Biochemist: The target is a type II toxin-antitoxin system toxin of the RelE/ParE family: MIKVTAHAKQRFRERFRLQFNPEIFRGGNEAYMLRKLFREAKSVDFALRQCPGRYNALCVKHGRKVRISKVRNIVFVHSEVSDETVIYTVLQEGSYLADMKF

The starting binder is a nanobody: QVKLEESGGGLVQAGGSLRLSCAASGRTFSIYLEGWFRQTPGKERELVAAINVDIGITHYADSVKGRFTISRDNAKSTVYLQMNSLKPEDTAVYYCAAKDYSTRRVYWGPGTQVTVSS

Predicted complex (target, then binder):
């Protein structure tokens, strides 16, 4: 089962609505579309291997160990417990690895 | 566009504390990096603290490490700078900054004055 948080729905609308049919958002179908996209996503464990400090910060932010998976330019932050997947948020590809320089 | 507005500046005695706030509004969905800079007359702006919006990792200038804490309330799109153990050399105009991941553009607030008297 894939559970989508209210925050993930909000971020999807804010960051990605221009890439998808507007009717998805007018009809309140964000959770459905996110589940569909997530089933197509691939794990991007390289962020976990390359940047332990960034991974730790992300886990602290969410209060648990999390995974990241990607489809298109959409990155899912999620966890799996006892066959339940929870999608906490969606990020733009690469933003979580971007440097800290202005 | 993104608009930034600082608040919380003022006059404080050395050893005191202040909390600065920076509210972001507008098209903030691509903002990934937020931070605080400060500037004294005749000098260039210097980075004080930065936070990655998405993952929460932080960075601090050496001169403020252990005394200043940057944090963010994602629901309010507001970034904070908690300034403790203030020194006269912390006196400056403090500017909020936000960086857009897609365009690489940096947005600046108008600044807020912090004055630390001895």
């Amino acid at each position: 089962m894939i559970k989508v948080t209210a925050h993930a729905k909000q971020r999807f609308r804010e960051r990605f609505r221009l890439q998808f049919n507007p009717e998805i958002f007018r009809g309140g179908n964000e959770a459905y579309m996110l589940r569909k996209l997530f089933r197509e996503a691939k794990s991007v464990d390289f962020a976990l291997r390359q940047c332990p400090g960034r991974y730790n910060a992300l886990c602290v932010k969410h209060g648990r160990k999390v995974r990241i998976s990607k489809v298109r330019n959409i990155v899912f932050v999620h966890s799996e417990v006892s066959d339940e997947t929870v999608i906490y948020t969606v990020l733009q590809e690469g933003s979580y690895l971007a440097d800290m320089k202005f | 566009q993104v608009k930034l507005e600082e608040s919380g500046g003022g006059l404080v005695q050395a050893g005191g504390s202040l909390r600065l706030s920076c509210a972001a509004s507008g098209r903030t969905f691509s903002i990934y990096l937020e931070g605080w800079f400060r500037q004294t007359p005749g000098k260039e702006r210097e980075l004080v603290a930065a936070i990655n919006v998405d993952i929460g990792i932080t960075h601090y200038a050496d001169s403020v490490k252990g005394r200043f804490t940057i944090s963010r309330d994602n629901a309010k799109s507001t970034v904070y700078l908690q300034m403790n153990s203030l020194k006269p050399e912390d006196t400056a105009v403090y500017y909020c900054a936000a960086k857009d991941y897609s365009t690489r553009r940096v947005y600046w607030g108008p600044g807020t004055q912090v004055t630390v008297s001895s």

How does it sit, numbering each chain sequentially?

Structural biologist: These structures and binding changes are computed predictions, not observations. The target's terminal Phe102 rests among binder Leu33, Phe37, Leu47, Ala97, Lys99 and Val106. CDR2 meets target Arg15, Arg54, Lys61 and the region around Ser95, while CDR1 also reaches target Glu14 and Arg15. This design is our first reference, and it stands until a candidate improves on it.

Biochemist: Would changing binder aspartate 54 to alanine and isoleucine 55 to tryptophan help or hurt?

Structural biologist: The aspartate forms a salt bridge with target Arg15, hydrogen-bonds to Ser95 and Lys61, and touches Leu91. The isoleucine lies against target Arg54, Leu58 and Tyr96. The pair is predicted to hurt, and no reliable pose emerges. Lost charge or added bulk could be responsible.

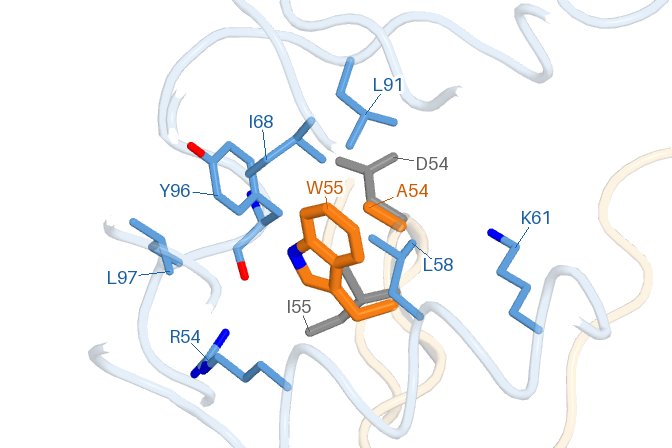
Aspartate 54 to alanine and isoleucine 55 to tryptophan are overlaid on the reference pose, with old side chains gray, new ones orange, and target residues including Arg54, Lys61 and Tyr96 blue. In every panel, a dashed line is a polar contact in that particular model; the text counts only contacts that most of the models share.

Biochemist: Would a candidate with phenylalanine 29 to tyrosine and isoleucine 51 to proline be predicted to bind more weakly or more strongly?

Structural biologist: The phenylalanine touches target Glu14 and makes a backbone hydrogen bond with Arg15; the isoleucine grazes target Met100. Much more weakly, the prediction says, with no clear placement. Proline may distort the base of CDR2, but its effect isn't isolated.

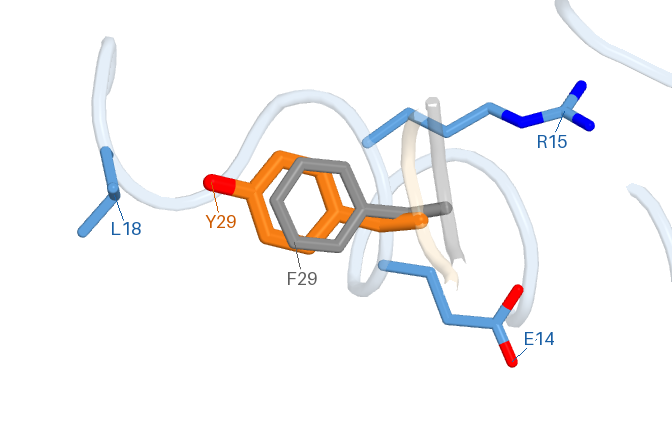
Phenylalanine 29 to tyrosine is overlaid on the reference pose beside target Glu14, Arg15 and Leu18.

Biochemist: Is phenylalanine 29 to asparagine with isoleucine 57 to tryptophan bad news for modelled binding?

Structural biologist: That replaces the ring beside target Glu14 and an isoleucine touching target Arg54 and Met100. Yes, predicted binding suffers. The pose is uncertain, and either substitution could be the cause.

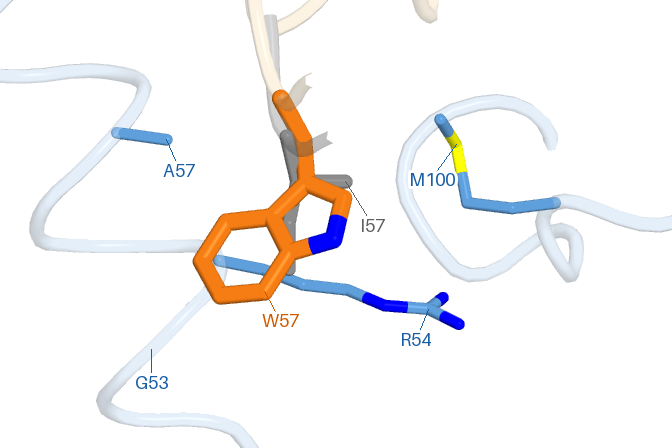
Isoleucine 57 to tryptophan appears with target Arg54, Ala57 and Met100.

Biochemist: What does glycine 56 to alanine do to the interaction?

Structural biologist: The glycine just brushes target Ala57. Alanine loosens the modelled interaction. There is no dependable pose, but this turn may need glycine's small size or backbone freedom.

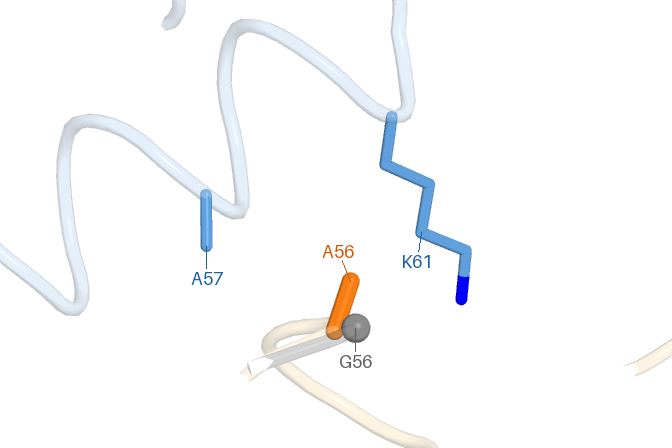
Glycine 56 to alanine is overlaid on the reference pose near target Ala57 and Lys61.

Biochemist: Would aspartate 54 to glutamine with isoleucine 57 to phenylalanine help or hurt?

Structural biologist: The old residues pair with target Arg15 and lean on target Arg54 and Met100, respectively. Hurt, by prediction, leaving the contacts unresolved. Glutamine cannot form a salt bridge, and the ring may be too large.

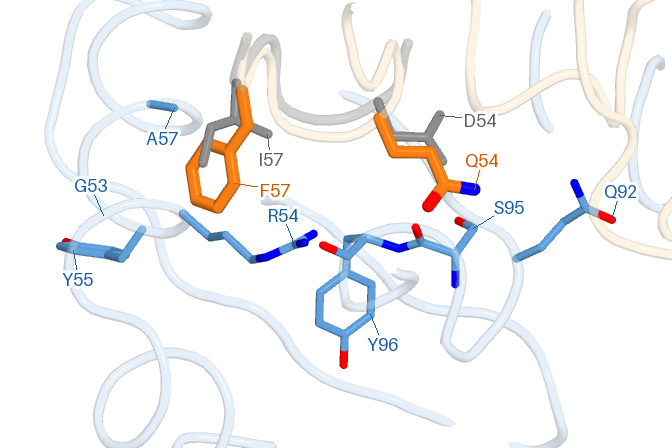
Aspartate 54 to glutamine and isoleucine 57 to phenylalanine are overlaid on the reference pose near target Arg54, Ala57 and Ser95.

Biochemist: And aspartate 54 to glutamate with isoleucine 57 to tryptophan: is it predicted to be weaker or stronger?

Structural biologist: The same salt bridge and packing are at stake. Far weaker, the model suggests, with no settled pose. Keeping the charge isn't enough in this pair, though I can't separate glutamate's extra length from tryptophan's bulk.

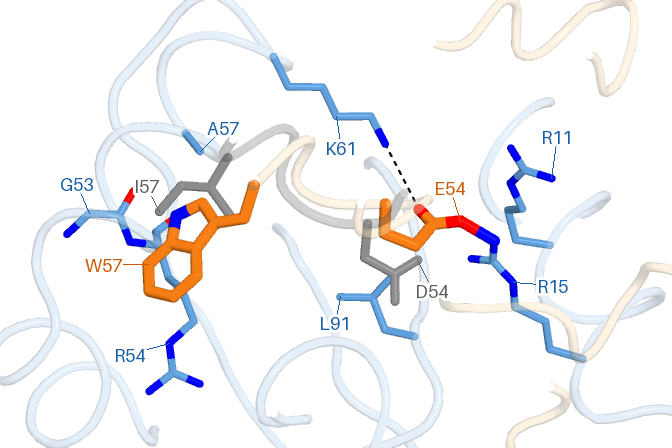
Aspartate 54 to glutamate and isoleucine 57 to tryptophan appear with target Arg15, Arg54 and Lys61.

Biochemist: Is aspartate 54 to tryptophan alone bad news?

Structural biologist: The aspartate sits among target Arg15, Lys61, Leu91 and Ser95. Yes, computed binding falls, and the placement is unclear. A large neutral ring probably suits this positively charged patch less well than a short acid.

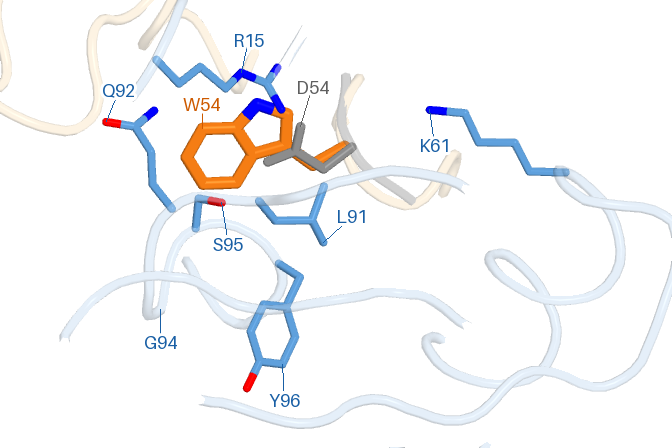
Aspartate 54 to tryptophan is overlaid on the reference pose among target Arg15, Lys61, Leu91 and Ser95.

Biochemist: Tell me what tyrosine 101 to isoleucine does in CDR3.

Structural biologist: The tyrosine hydrogen-bonds to the backbone of target Glu93 and covers Gly94, Ser95 and Ala98. Nothing notable happens: the predicted interaction holds, and the reference stays. Isoleucine touches only target Ser95, so the tyrosine's hydrogen bond seems dispensable.

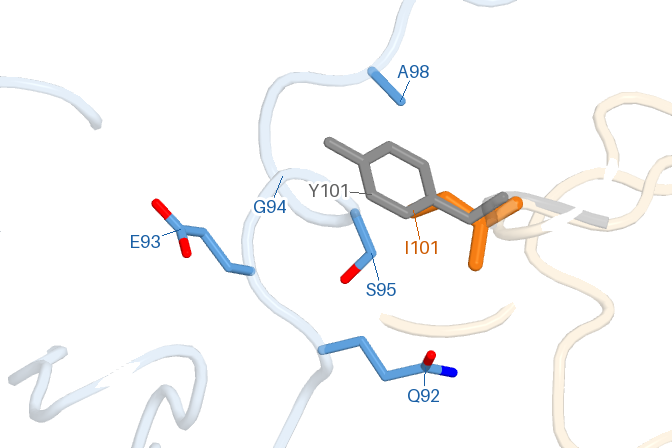
Tyrosine 101 to isoleucine appears with target Glu93, Gly94, Ser95 and Ala98.

Biochemist: Would tyrosine 101 to leucine help or hurt?

Structural biologist: It replaces the same ring along target Glu93 to Ser95 and Ala98. It is predicted to help, so this becomes the reference. Leucine rests against target Gln92 and Ser95, and binder Asp54 gains packing against that serine. Leucine branches farther from the backbone than isoleucine, which may fit this surface better.

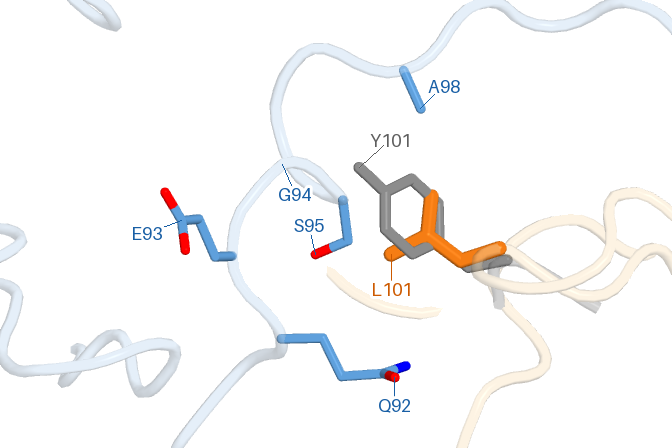
Tyrosine 101 to leucine appears with target Gln92, Glu93 and Ser95.

Biochemist: From there, would the leucine 101 to serine candidate be expected to bind more weakly or more strongly?

Structural biologist: The leucine provides that packing with target Gln92 and Ser95. Much more weakly, according to the model, and without a trustworthy pose. Serine is probably too small and polar to cover the patch as the larger residues do.

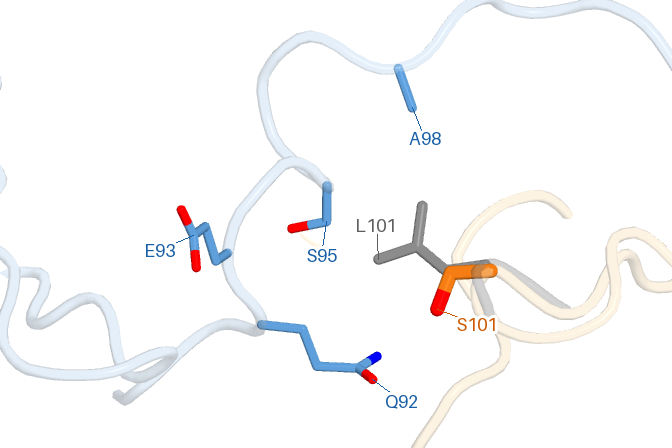
Leucine 101 to serine is overlaid on the reference pose near target Gln92 and Ser95.

Biochemist: Is asparagine 52 to histidine with isoleucine 57 to valine bad news?

Structural biologist: The asparagine hydrogen-bonds to the backbone of target Ser95, and the isoleucine now touches target Arg54, Ala57 and Met100. No, good news: predicted binding rises greatly, and both substitutions join Leu101 in the reference.

Histidine keeps the hydrogen bond and adds packing against target Met100. Valine retains target Arg54 and Met100, while binder Asp54 loses its contacts with target Ser95. The ring may fill space beside the methionine while the smaller valine eases the fit, but neither can take the credit alone.

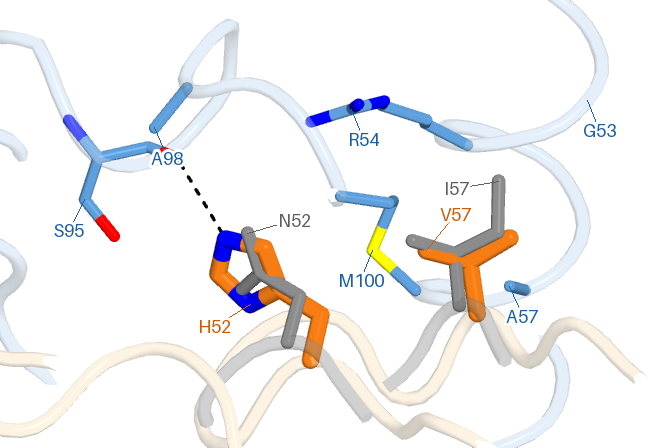
Asparagine 52 to histidine and isoleucine 57 to valine appear with target Arg54, Ser95 and Met100.

Biochemist: What do phenylalanine 29 to tyrosine and tyrosine 32 to tryptophan do together?

Structural biologist: In this reference, the phenylalanine lies against target Glu14 and Arg15. The tyrosine touches target Ala98 and hydrogen-bonds to the backbone and side chain of Asp99. The modelled interaction loosens sharply, with no convincing pose. Losing those bonds could matter, as could enlarging either residue.

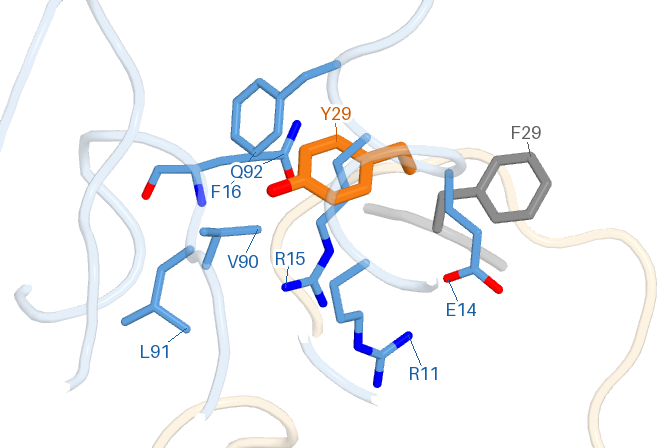
Phenylalanine 29 to tyrosine is overlaid on the reference pose near target Arg11, Glu14 and Arg15.

Biochemist: Would leucine 33 to lysine help or hurt?

Structural biologist: The leucine supports the target's tail at Met100, Lys101 and Phe102. The substitution is expected to hurt badly. The new contacts are uncertain, but a charge probably sits poorly between methionine and phenylalanine.

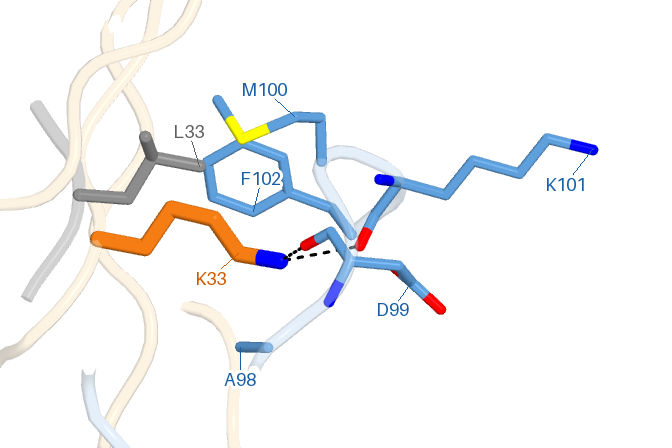
Leucine 33 to lysine appears with target Met100, Lys101 and Phe102.

Biochemist: Threonine 58 to tryptophan: is the prediction weaker or stronger?

Structural biologist: The threonine has only a glancing contact with target Met100. Far weaker, by prediction, with no reliable placement. So slight a contact doesn't explain the loss.

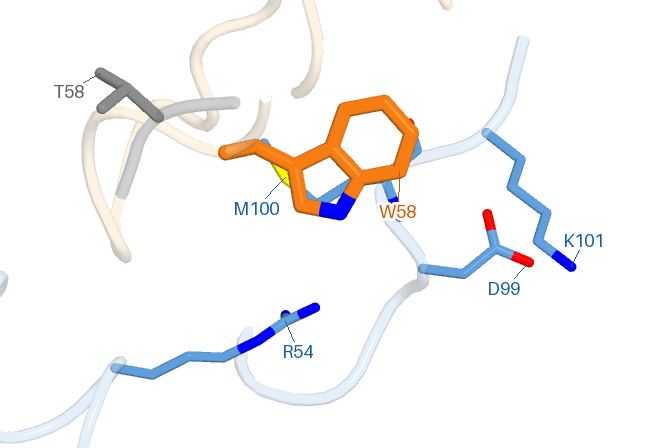
Threonine 58 to tryptophan is overlaid on the reference pose near target Arg54 and Met100.

Biochemist: Is phenylalanine 29 to glutamate bad news?

Structural biologist: The phenylalanine contacts target Glu14 and Arg15, with a backbone hydrogen bond to the latter. Yes, computed binding suffers. Glutamate still touches target Arg15, but forms no salt bridge and loses the other contacts. Repulsion from target Glu14 may add to the cost of removing the ring.

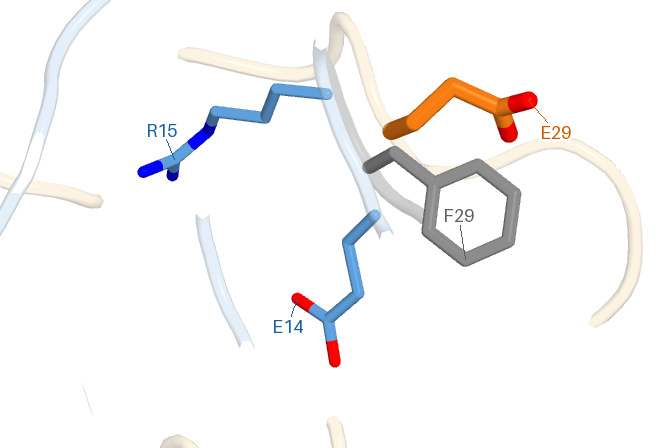
Phenylalanine 29 to glutamate appears with target Glu14 and Arg15.

Biochemist: What does lysine 99 to isoleucine do?

Structural biologist: The lysine hydrogen-bonds to the backbone of target Lys101 and lies alongside Phe102. The substitution greatly loosens the predicted interaction and leaves the pose unresolved. Isoleucine has neither the reach nor a side-chain hydrogen-bond donor, which likely explains it.

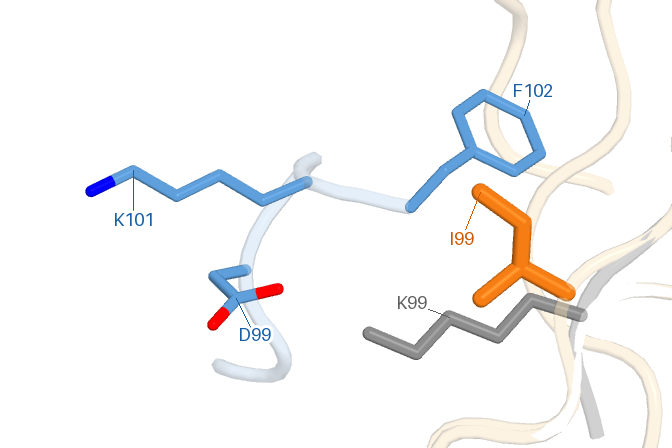
Lysine 99 to isoleucine is overlaid on the reference pose beside target Asp99, Lys101 and Phe102.

Biochemist: Would alanine 97 to methionine help or hurt?

Structural biologist: The alanine lines the pocket holding target Phe102. Hurt, and severely, in the model. No clear pose emerges, but methionine plausibly takes up space the target's ring needs.

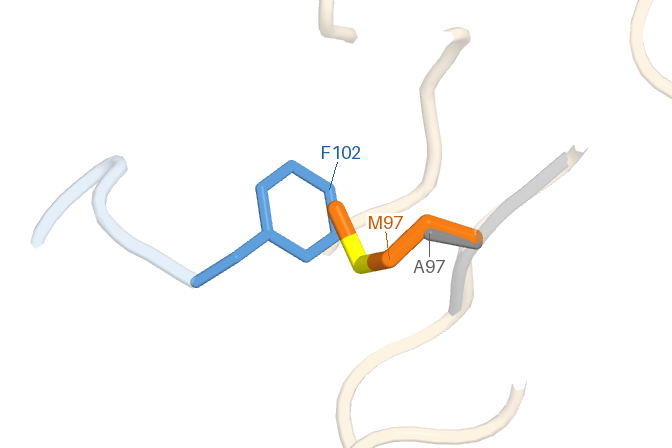
Alanine 97 to methionine is overlaid on the reference pose beside target Phe102.

Biochemist: Would a candidate with valine 57 to proline and leucine 101 to lysine be predicted to bind more weakly or more strongly?

Structural biologist: The valine meets target Arg54 and Met100, and the leucine meets target Gln92 and Ser95. Much weaker binding is expected, with uncertain geometry. Proline could bend CDR2, or lysine could spoil the nonpolar packing.

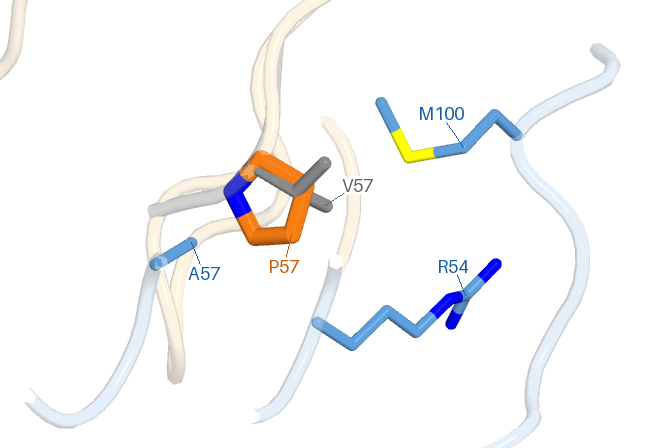
Valine 57 to proline is overlaid on the reference pose near target Arg54, Ala57 and Met100.

Biochemist: Is leucine 33 to asparagine bad news?

Structural biologist: This is again the leucine against target Met100, Lys101 and Phe102. Yes, predicted binding drops steeply, with no dependable pose. Since neutral asparagine fares poorly, as lysine does, the position probably needs hydrophobic surface.

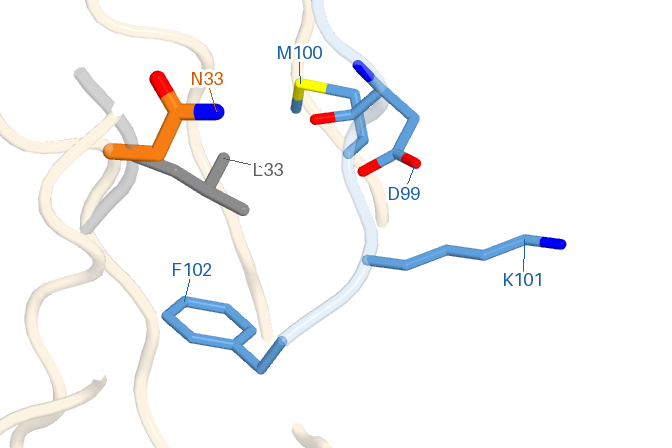
Leucine 33 to asparagine is overlaid on the reference pose beside target Met100, Lys101 and Phe102.

Biochemist: Which design comes out best overall?

Structural biologist: The one carrying tyrosine 101 to leucine, asparagine 52 to histidine and isoleucine 57 to valine. It is predicted to bind far better than the start, with moderate confidence in its modelled interface.

Its sequence is: QVKLEESGGGLVQAGGSLRLSCAASGRTFSIYLEGWFRQTPGKERELVAAIHVDIGVTHYADSVKGRFTISRDNAKSTVYLQMNSLKPEDTAVYYCAAKDLSTRRVYWGPGTQVTVSS

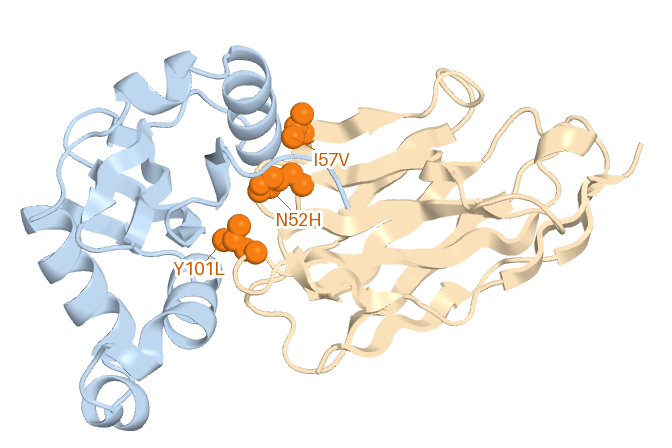
The whole final complex shows the target in pale blue and the binder in pale orange, with the substituted His52, Val57 and Leu101 side chains as orange spheres.

Biochemist: So what does this target want from a binder?

Structural biologist: The predictions favor a hydrophobic cradle for target Phe102, with leucine at binder position 33, a small alanine at 97, and Lys99 reaching the tail's backbone. Binder Phe37, Leu47 and Val106 complete the pocket, though no candidate varies them.

In CDR2, they favor Asp54 opposite target Arg15, glycine at 56, and His52 together with a compact Val57 around target Met100. Elsewhere on the binder, leucine is the best residue tried at 101, and phenylalanine is preferred to glutamate at 29. Binder Tyr32 supplies hydrogen bonds and Ile55 supplies packing, but neither is changed alone.

They disfavor polar replacements at binder position 33, serine at 101, isoleucine at 99, and bulk at 54, 58 or 97. Prolines at 51 or 57 and aromatic residues at 55 or 57 also look unpromising, although that evidence comes only from paired substitutions.